Designing a small binder for a bacterial low-complexity protein

The target is a low-complexity protein from bacteria, or possibly one domain of it. Its sequence is: MTQLTREEIIKKYENGESFKGLDLSGIDLSYENLKGADFSGADLSEAHLQNANLEGANFKDARLSNAFMFGANLAGTNFENANVSEGNLQDTNLEKANFKNASLFHAKLFGVQAENTNFENANLETGRMKRSNFRNSSFVGANLSCAHLERSDLRDANLDKSNLSGAFLKAAKMENTTMEGANTENLSQ

The binder is a 64-residue miniprotein that starts as: MEKEFLSKEEIRDLKKKYPKAGKPRIKPHKKDGIIFYETELKLPGGEILQFYVPDEDFPELKFN

A model of the two together, with the target as the first chain:
Amino acid sequence: MTQLTREEIIKKYENGESFKGLDLSGIDLSYENLKGADFSGADLSEAHLQNANLEGANFKDARLSNAFMFGANLAGTNFENANVSEGNLQDTNLEKANFKNASLFHAKLFGVQAENTNFENANLETGRMKRSNFRNSSFVGANLSCAHLERSDLRDANLDKSNLSGAFLKAAKMENTTMEGANTENLSQ
Amino acid sequence: MEKEFLSKEEIRDLKKKYPKAGKPRIKPHKKDGIIFYETELKLPGGEILQFYVPDEDFPELKFN
Repeated sequence: MTQLTREEIIKKYENGESFKGLDLSGIDLSYENLKGADFSGADLSEAHLQNANLEGANFKDARLSNAFMFGANLAGTNFENANVSEGNLQDTNLEKANFKNASLFHAKLFGVQAENTNFENANLETGRMKRSNFRNSSFVGANLSCAHLERSDLRDANLDKSNLSGAFLKAAKMENTTMEGANTENLSQ
Repeated sequence: MEKEFLSKEEIRDLKKKYPKAGKPRIKPHKKDGIIFYETELKLPGGEILQFYVPDEDFPELKFN
């Protein structure tokens, strides 16, 4: 057996051990408390992380494509350079999370709490981001082409230099939002 | 007991019938590229309802 079990993961976590660079693809850690865990560089593709407490966890450079993270606490997490394409982050707490340079291509971000979140240079193309709180978040340089942002709160967000081509913003809250240098071609409001 | 898929309308009817039901426990499945959710809903009287929800209807699983 070359992959750790759920029980082995929990024991190593309790001992303060890192999971850096491990193959954890498809692992089920749903509903676990893994606050502050180090998953940097790990393969968590298709992992089951729903409703886990991952507050402050490190996912820098991790692979999380198609992972199920809905309902998780991801506040203060580091997803810098992570691949979260087609991930399900619905109803997560993302407050103060860092997605700089991450791929969130076609990700489900419906109903997220993402106040003060860093999406600088992230790929959010075709992201499903409806009914979400992005107050005070940075999207500088992000790709939001064809993203669904309907009814989302973008007040005080920075969308400068972002690609909003084809994005959907009907009923979004936009007070004090900046979009200097953004591509707004075919933007639907 | 075998679990059945519930429609969007059936899920909404459950919310009306059991307004005090807690948040469901949910396990995702992927079979032949199709995503669906195994859902366990504990009712106020202690009875447990188990059903499947298609991926397109997942947003309806917000109880309370």

The site lies mostly on the target's loops. It offers the aromatic rings of Tyr31, Phe68, Phe70 and Phe110, along with polar His48, Gln50, Asn66, Asn88 and Gln90 and charged Asp28, Glu46, Asp91 and Lys108. Nearby, Arg6 sits in a helix. Every structure here is a prediction, and every verdict on binding comes from scoring those predicted interfaces, not from measurement.

The binder meets this surface with two strands and its second helix. Its first strand runs from Arg25 to Lys30, past target Tyr31, Gln50, His48 and Glu46. Its second strand sets Ile35 and Tyr37 against target Phe68, and the helix presents Asp55, Phe58, Pro59 and Lys62. Each step alters the current lead, initially this starting design, and is compared with it.

Q: What happens when R25T, I35V, D55Q and F58Y are made together?

A: Predicted binding is far weaker, and the starting design stays. In it, binder Arg25 rests on target Tyr31, Ile35 on Phe68, and Phe58 on Phe70 and Gln90, while Asp55 forms a salt bridge with Lys108. The changes shorten two side chains, remove the bridging charge and add a hydroxyl to a packing ring. The variant has no reliable placement on the target, and no single change can be blamed.

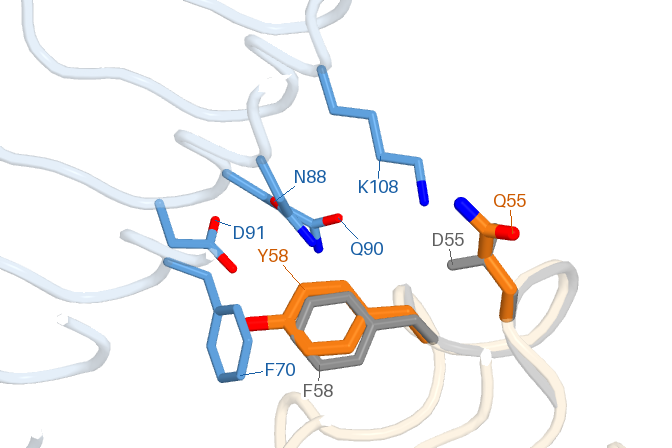
F58Y and D55Q laid onto the earlier pose near target Phe70, Gln90 and Lys108, with old side chains gray, new ones orange and target residues blue. These views use one predicted model apiece and draw its polar contacts as dashes; only those that persist from model to model count as bonds in the text.

Q: How does the binder fare with R25L, K27L and F58K?

A: It ranks far lower and is set aside. Binder Lys27, on the first strand, only grazes target Gln50, whereas Arg25 and Phe58 both lie against target rings. A charged lysine is plausibly a poor partner for target Phe70, but with several changes and no dependable model of the complex, that remains a guess.

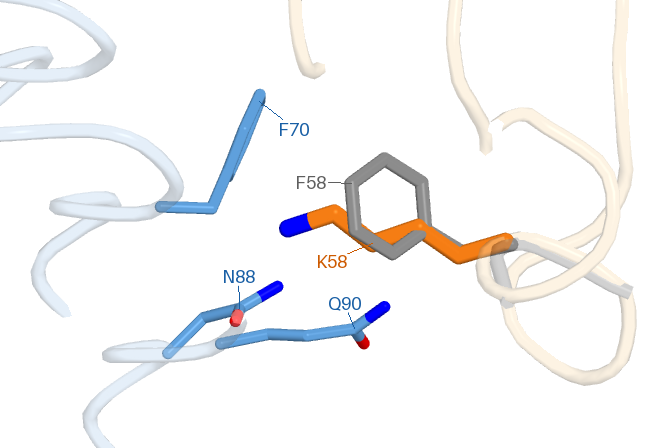
F58K laid onto the earlier pose beside target Phe70, Asn88 and Gln90.

Q: What about F58L alone, in the second helix?

A: This is a predicted gain, and it becomes the current lead. Leucine packs against target Phe70 and Gln90 just as phenylalanine does. Elsewhere, binder Pro24 gains a backbone hydrogen bond to target Tyr31, and Arg25 comes close to the like charge of target Arg6. Perhaps the smaller hydrophobic side chain lets the binder settle differently, though the contacts at 58 do not themselves explain the gain.

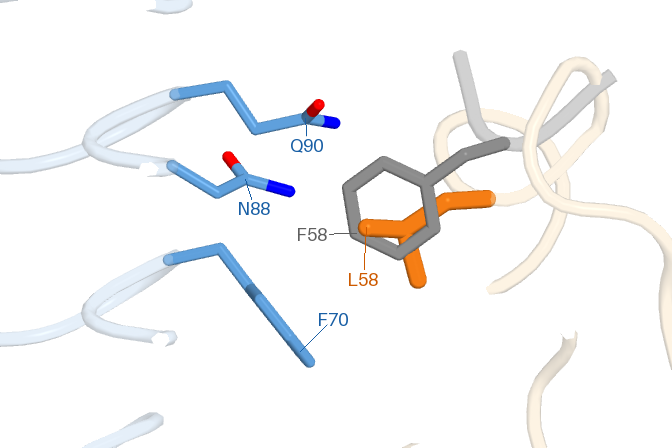
F58L with target Phe70, Asn88 and Gln90.

Q: With Leu58 in place, what do Y37W, D55E and P59N do?

A: They bring a large predicted loss and are dropped. In the current lead, binder Tyr37 lies against target Phe68 and Phe70, Asp55 pairs with Lys108, and Pro59 just brushes Gln90 and Phe110. Tryptophan needs more room, glutamate carries its charge farther out, and asparagine lacks proline's backbone constraint. Any of these could matter, since the variant cannot be placed with confidence.

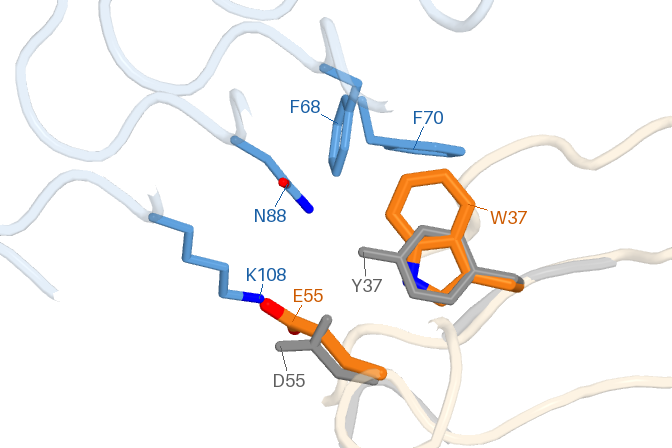
Y37W and D55E laid onto the earlier pose near target Phe68, Phe70 and Lys108.

Q: What follows from I26R on the first strand?

A: On its own, it is predicted to impair binding severely, so Ile26 stays. The isoleucine makes backbone hydrogen bonds to target Tyr31 and Gln50 and packs against Phe70. Arginine has the same backbone groups, yet no convincing complex emerges. The likely inference is that a compact, strand-favoring hydrophobe holds this segment in place as a long, charged side chain cannot.

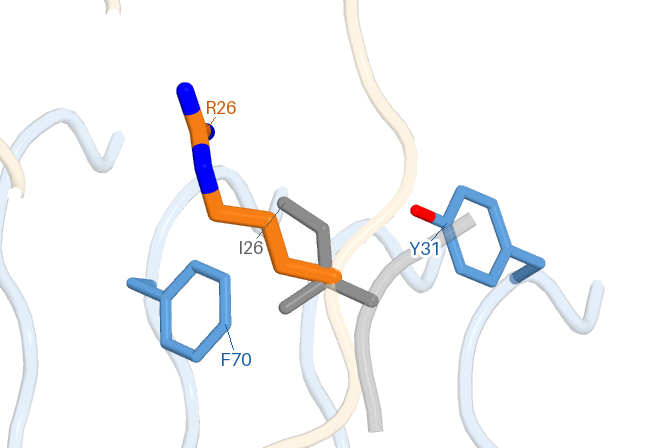
I26R with target Tyr31 and Phe70.

Q: Where do R25K, K30Q, I35E and P59Q leave the design?

A: It scores far below the current lead, which stands. Lysine keeps the charge at binder position 25, Lys30 has no steady target contact in this lead, and Pro59 has only light ones. I35E replaces a hydrophobic partner of target Phe68 with an acid, which makes it a chemical suspect. The variant's position on the target is too uncertain to confirm that.

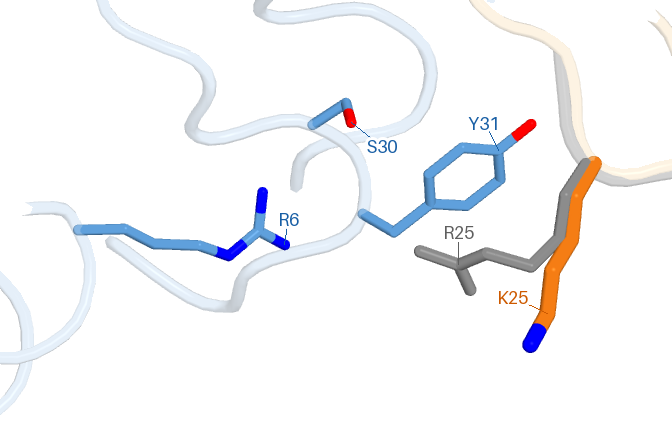
R25K laid onto the earlier pose near target Arg6, Ser30 and Tyr31.

Q: How do R25Y, I35V and Y37W compare, all on the strands?

A: The variant ranks lower and is not kept. Binder Tyr25 still rests on target Tyr31, without the like-charge approach to Arg6, and Val35 still meets Phe68. Trp37, however, touches Gln50 and Phe68 where tyrosine touches Phe68 and Phe70. Binder Pro28 also loses Phe70, while Ile26 picks up packing on Gln50. Poorer coverage of target Phe70 may explain the loss, although the changes are not separated.

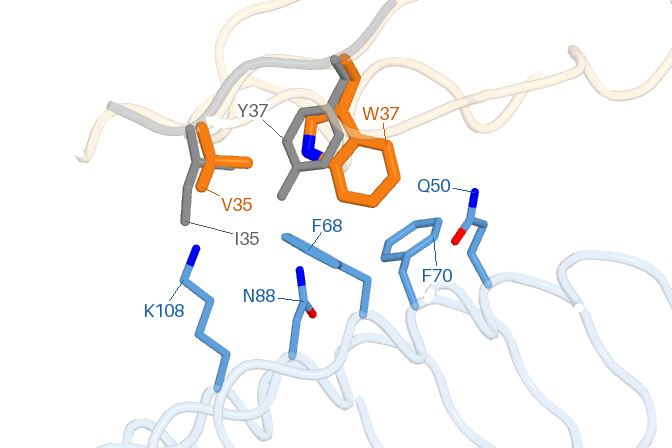
Y37W and I35V with target Gln50, Phe68 and Phe70.

Q: What is the effect of S7N, R25K and P59Y?

A: Predicted binding is about the same, and the current lead is retained. Binder position 7, in a loop, has no steady target contact either way. Lys25 keeps the packing on target Tyr31 without the close approach to Arg6, and Tyr59 only skims Gln90. Unless the effects cancel, these positions have some latitude, and R25K alone is unlikely to explain the large loss seen when it came with other partners.

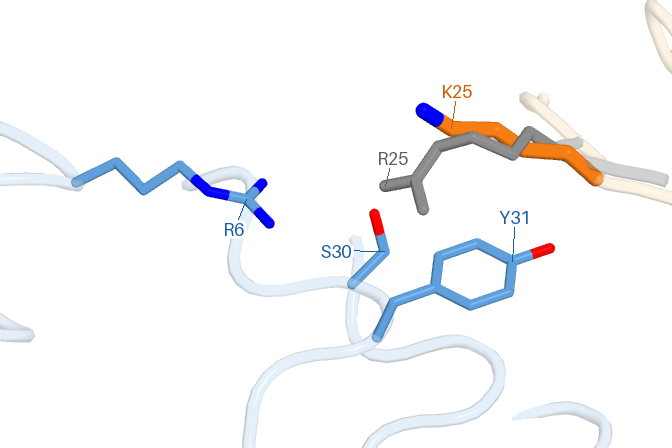
R25K with target Arg6, Ser30 and Tyr31.

Q: And I35T, by itself on the second strand?

A: Predicted binding is weaker, so isoleucine remains. Threonine still touches target Phe68 and is branched like isoleucine, but it is smaller and carries a hydroxyl. It probably offers the ring less nonpolar surface. A contact can survive a change and still be worth less.

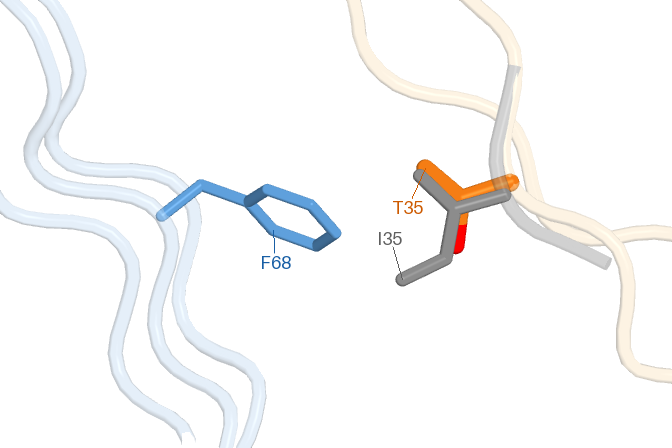
I35T beside target Phe68.

Q: What comes of K30R, K62F and N64M?

A: The trio scores above the current lead and replaces it. Where binder Lys30 has no steady partner, arginine hydrogen-bonds to the backbone of target Asn66 and packs against Asn66 and Phe68. In the helix, Phe62 gives up lysine's salt bridge to target Asp91 but still lies against that residue, and it also reaches Phe70 and Gln90. Position 64, in a loop, remains without a steady contact. The new contacts at 30 and 62 both plausibly help, and the credit cannot be divided.

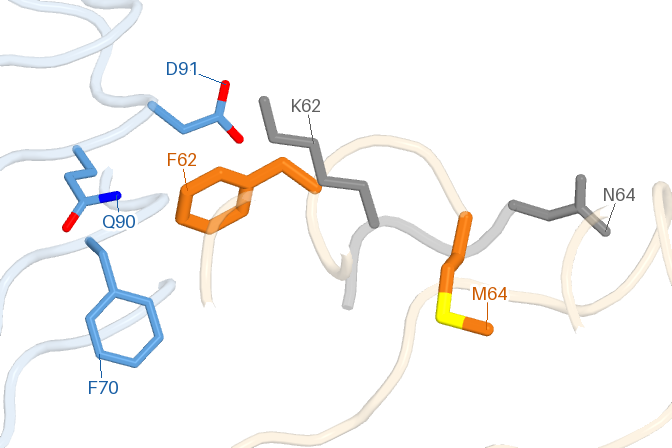
K62F and N64M with target Phe70, Gln90 and Asp91.

Q: From there, how do R25E, I26V, K27R and R30E turn out?

A: Predicted binding falls steeply, and none is carried forward. All lie on the binder's first strand. Valine trims the side chain that meets target Phe70, and arginine replaces a lysine with little contact. Glutamate at 25 might be expected to suit target Arg6, but at 30 it cannot donate arginine's hydrogen bond to the Asn66 backbone. Without a trustworthy pose, these effects cannot be untangled.

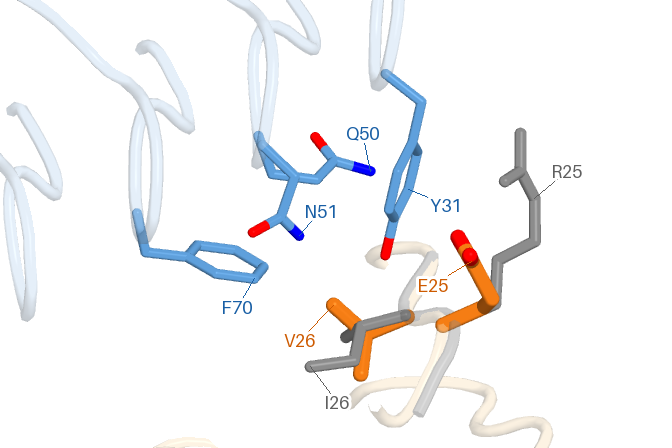
I26V and R25E laid onto the earlier pose near target Tyr31, Gln50 and Phe70.

Q: What does L58Q do in the helix?

A: It is predicted to impair binding, and Leu58 is kept. Glutamine trades leucine's packing on target Phe70 for hydrogen bonds to Asn88 and Gln90. Binder Arg30 also gains a salt bridge to target Glu46, and Pro59 packs against Gln90. Even so, the design ranks lower, which suggests that hydrophobic cover for Phe70 is worth more here than polar bonds that must compete with water.

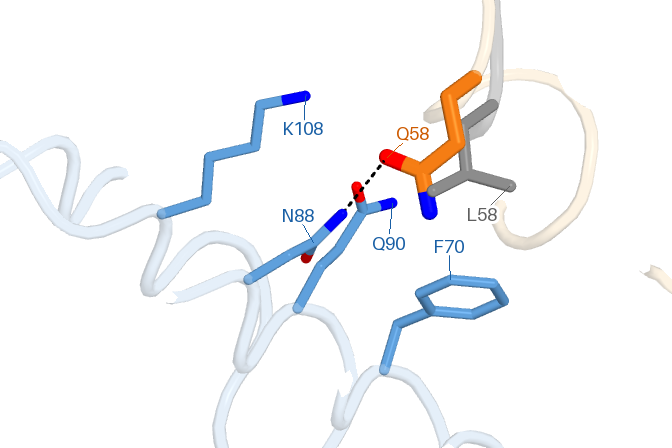
L58Q with target Phe70, Asn88 and Gln90.

Q: How does the design respond to E4K, G22P, K27E and Y37F?

A: Together they are predicted to improve binding, and the variant becomes the current lead. Binder loop positions 4 and 22 have no steady target contact before or after, though proline may stiffen its loop. Glu27 replaces lysine's glancing touch on target Gln50 with a hydrogen bond to His48, despite sitting near the like charge of Asp28. Phe37 keeps the packing on target Phe68 and Phe70, so the tyrosine hydroxyl seems dispensable. No change is isolated as the cause.

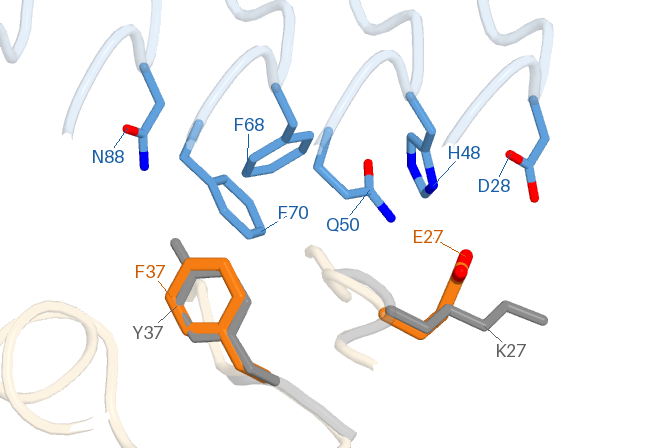
Y37F and K27E with target Asp28, His48, Phe68 and Phe70.

Q: What about R25P, E27T, D55N and F62V?

A: The result is a large predicted loss, with no credible pose, and the current lead holds. Proline at binder position 25 removes a backbone NH from the strand, and threonine shortens the side chain that reaches target His48. Asparagine cannot form the salt bridge to Lys108, and valine is much smaller than the ring spanning Phe70, Gln90 and Asp91. Any or all could contribute.

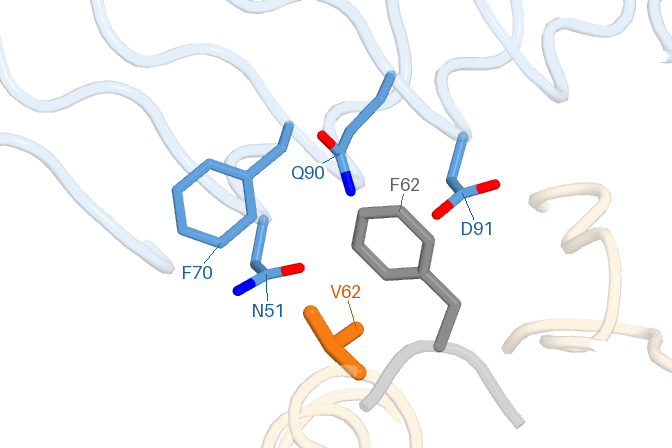
F62V with target Phe70, Gln90 and Asp91.

Q: Where does the binder land with R25L, E27H, P28S and I35W?

A: It ranks far lower, so these changes are discarded. Binder Pro28 nestles among target His48, Gln50, Phe68 and Phe70, and serine would lose that ring's packing surface. Tryptophan may crowd target Phe68, while the other changes alter the partners of Tyr31 and His48. These are only possibilities, as the variant's placement is unresolved.

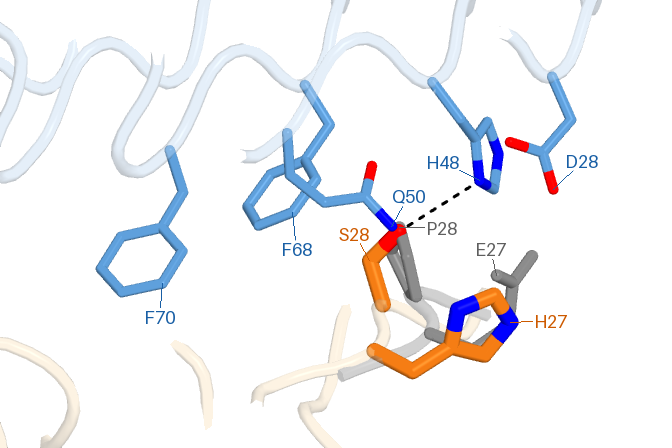
P28S and E27H with target His48, Gln50, Phe68 and Phe70.

The best design overall carries E4K, G22P, K27E, K30R, Y37F, F58L, K62F and N64M. It ranks far higher than the start, and its predicted interface is confident. Its sequence is: MEKKFLSKEEIRDLKKKYPKAPKPRIEPHRKDGIIFFETELKLPGGEILQFYVPDEDLPELFFM

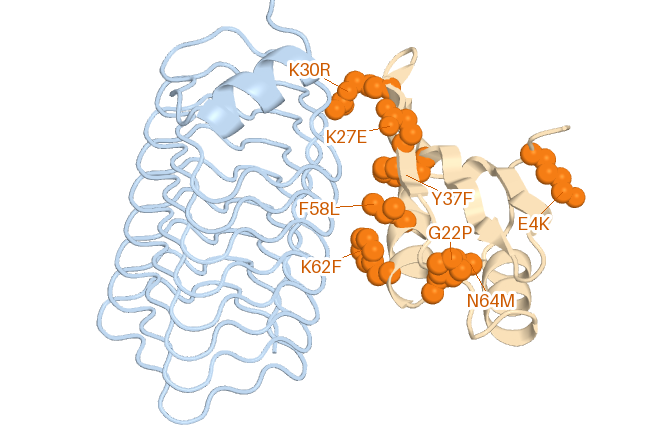
The whole final complex, with the target pale blue, the binder pale orange and side chains that differ from the start as orange spheres.

The predictions favor, above all, hydrophobic cover for target Phe68 and Phe70, supplied by binder Ile26, Pro28, Ile35, Phe37, Leu58 and Phe62. Single changes give the firmest evidence: isoleucine is preferred to arginine at 26 and to threonine at 35, and leucine to both phenylalanine and glutamine at 58.

Around that patch, the favored design uses the backbone of Ile26 to bond with target Tyr31 and Gln50, Glu27 to bond with His48, Arg30 to reach the Asn66 backbone, and Asp55 to pair with Lys108. These are not tested individually. Binder Arg25 rests on target Tyr31, where lysine appears to serve too, and Pro59 meets Phe110 but seems less demanding. The predictions argue against charged or polar replacements at 26, 35 and 58, against trading packing on Phe70 for hydrogen bonds and, more tentatively, against a bulky tryptophan on the second strand.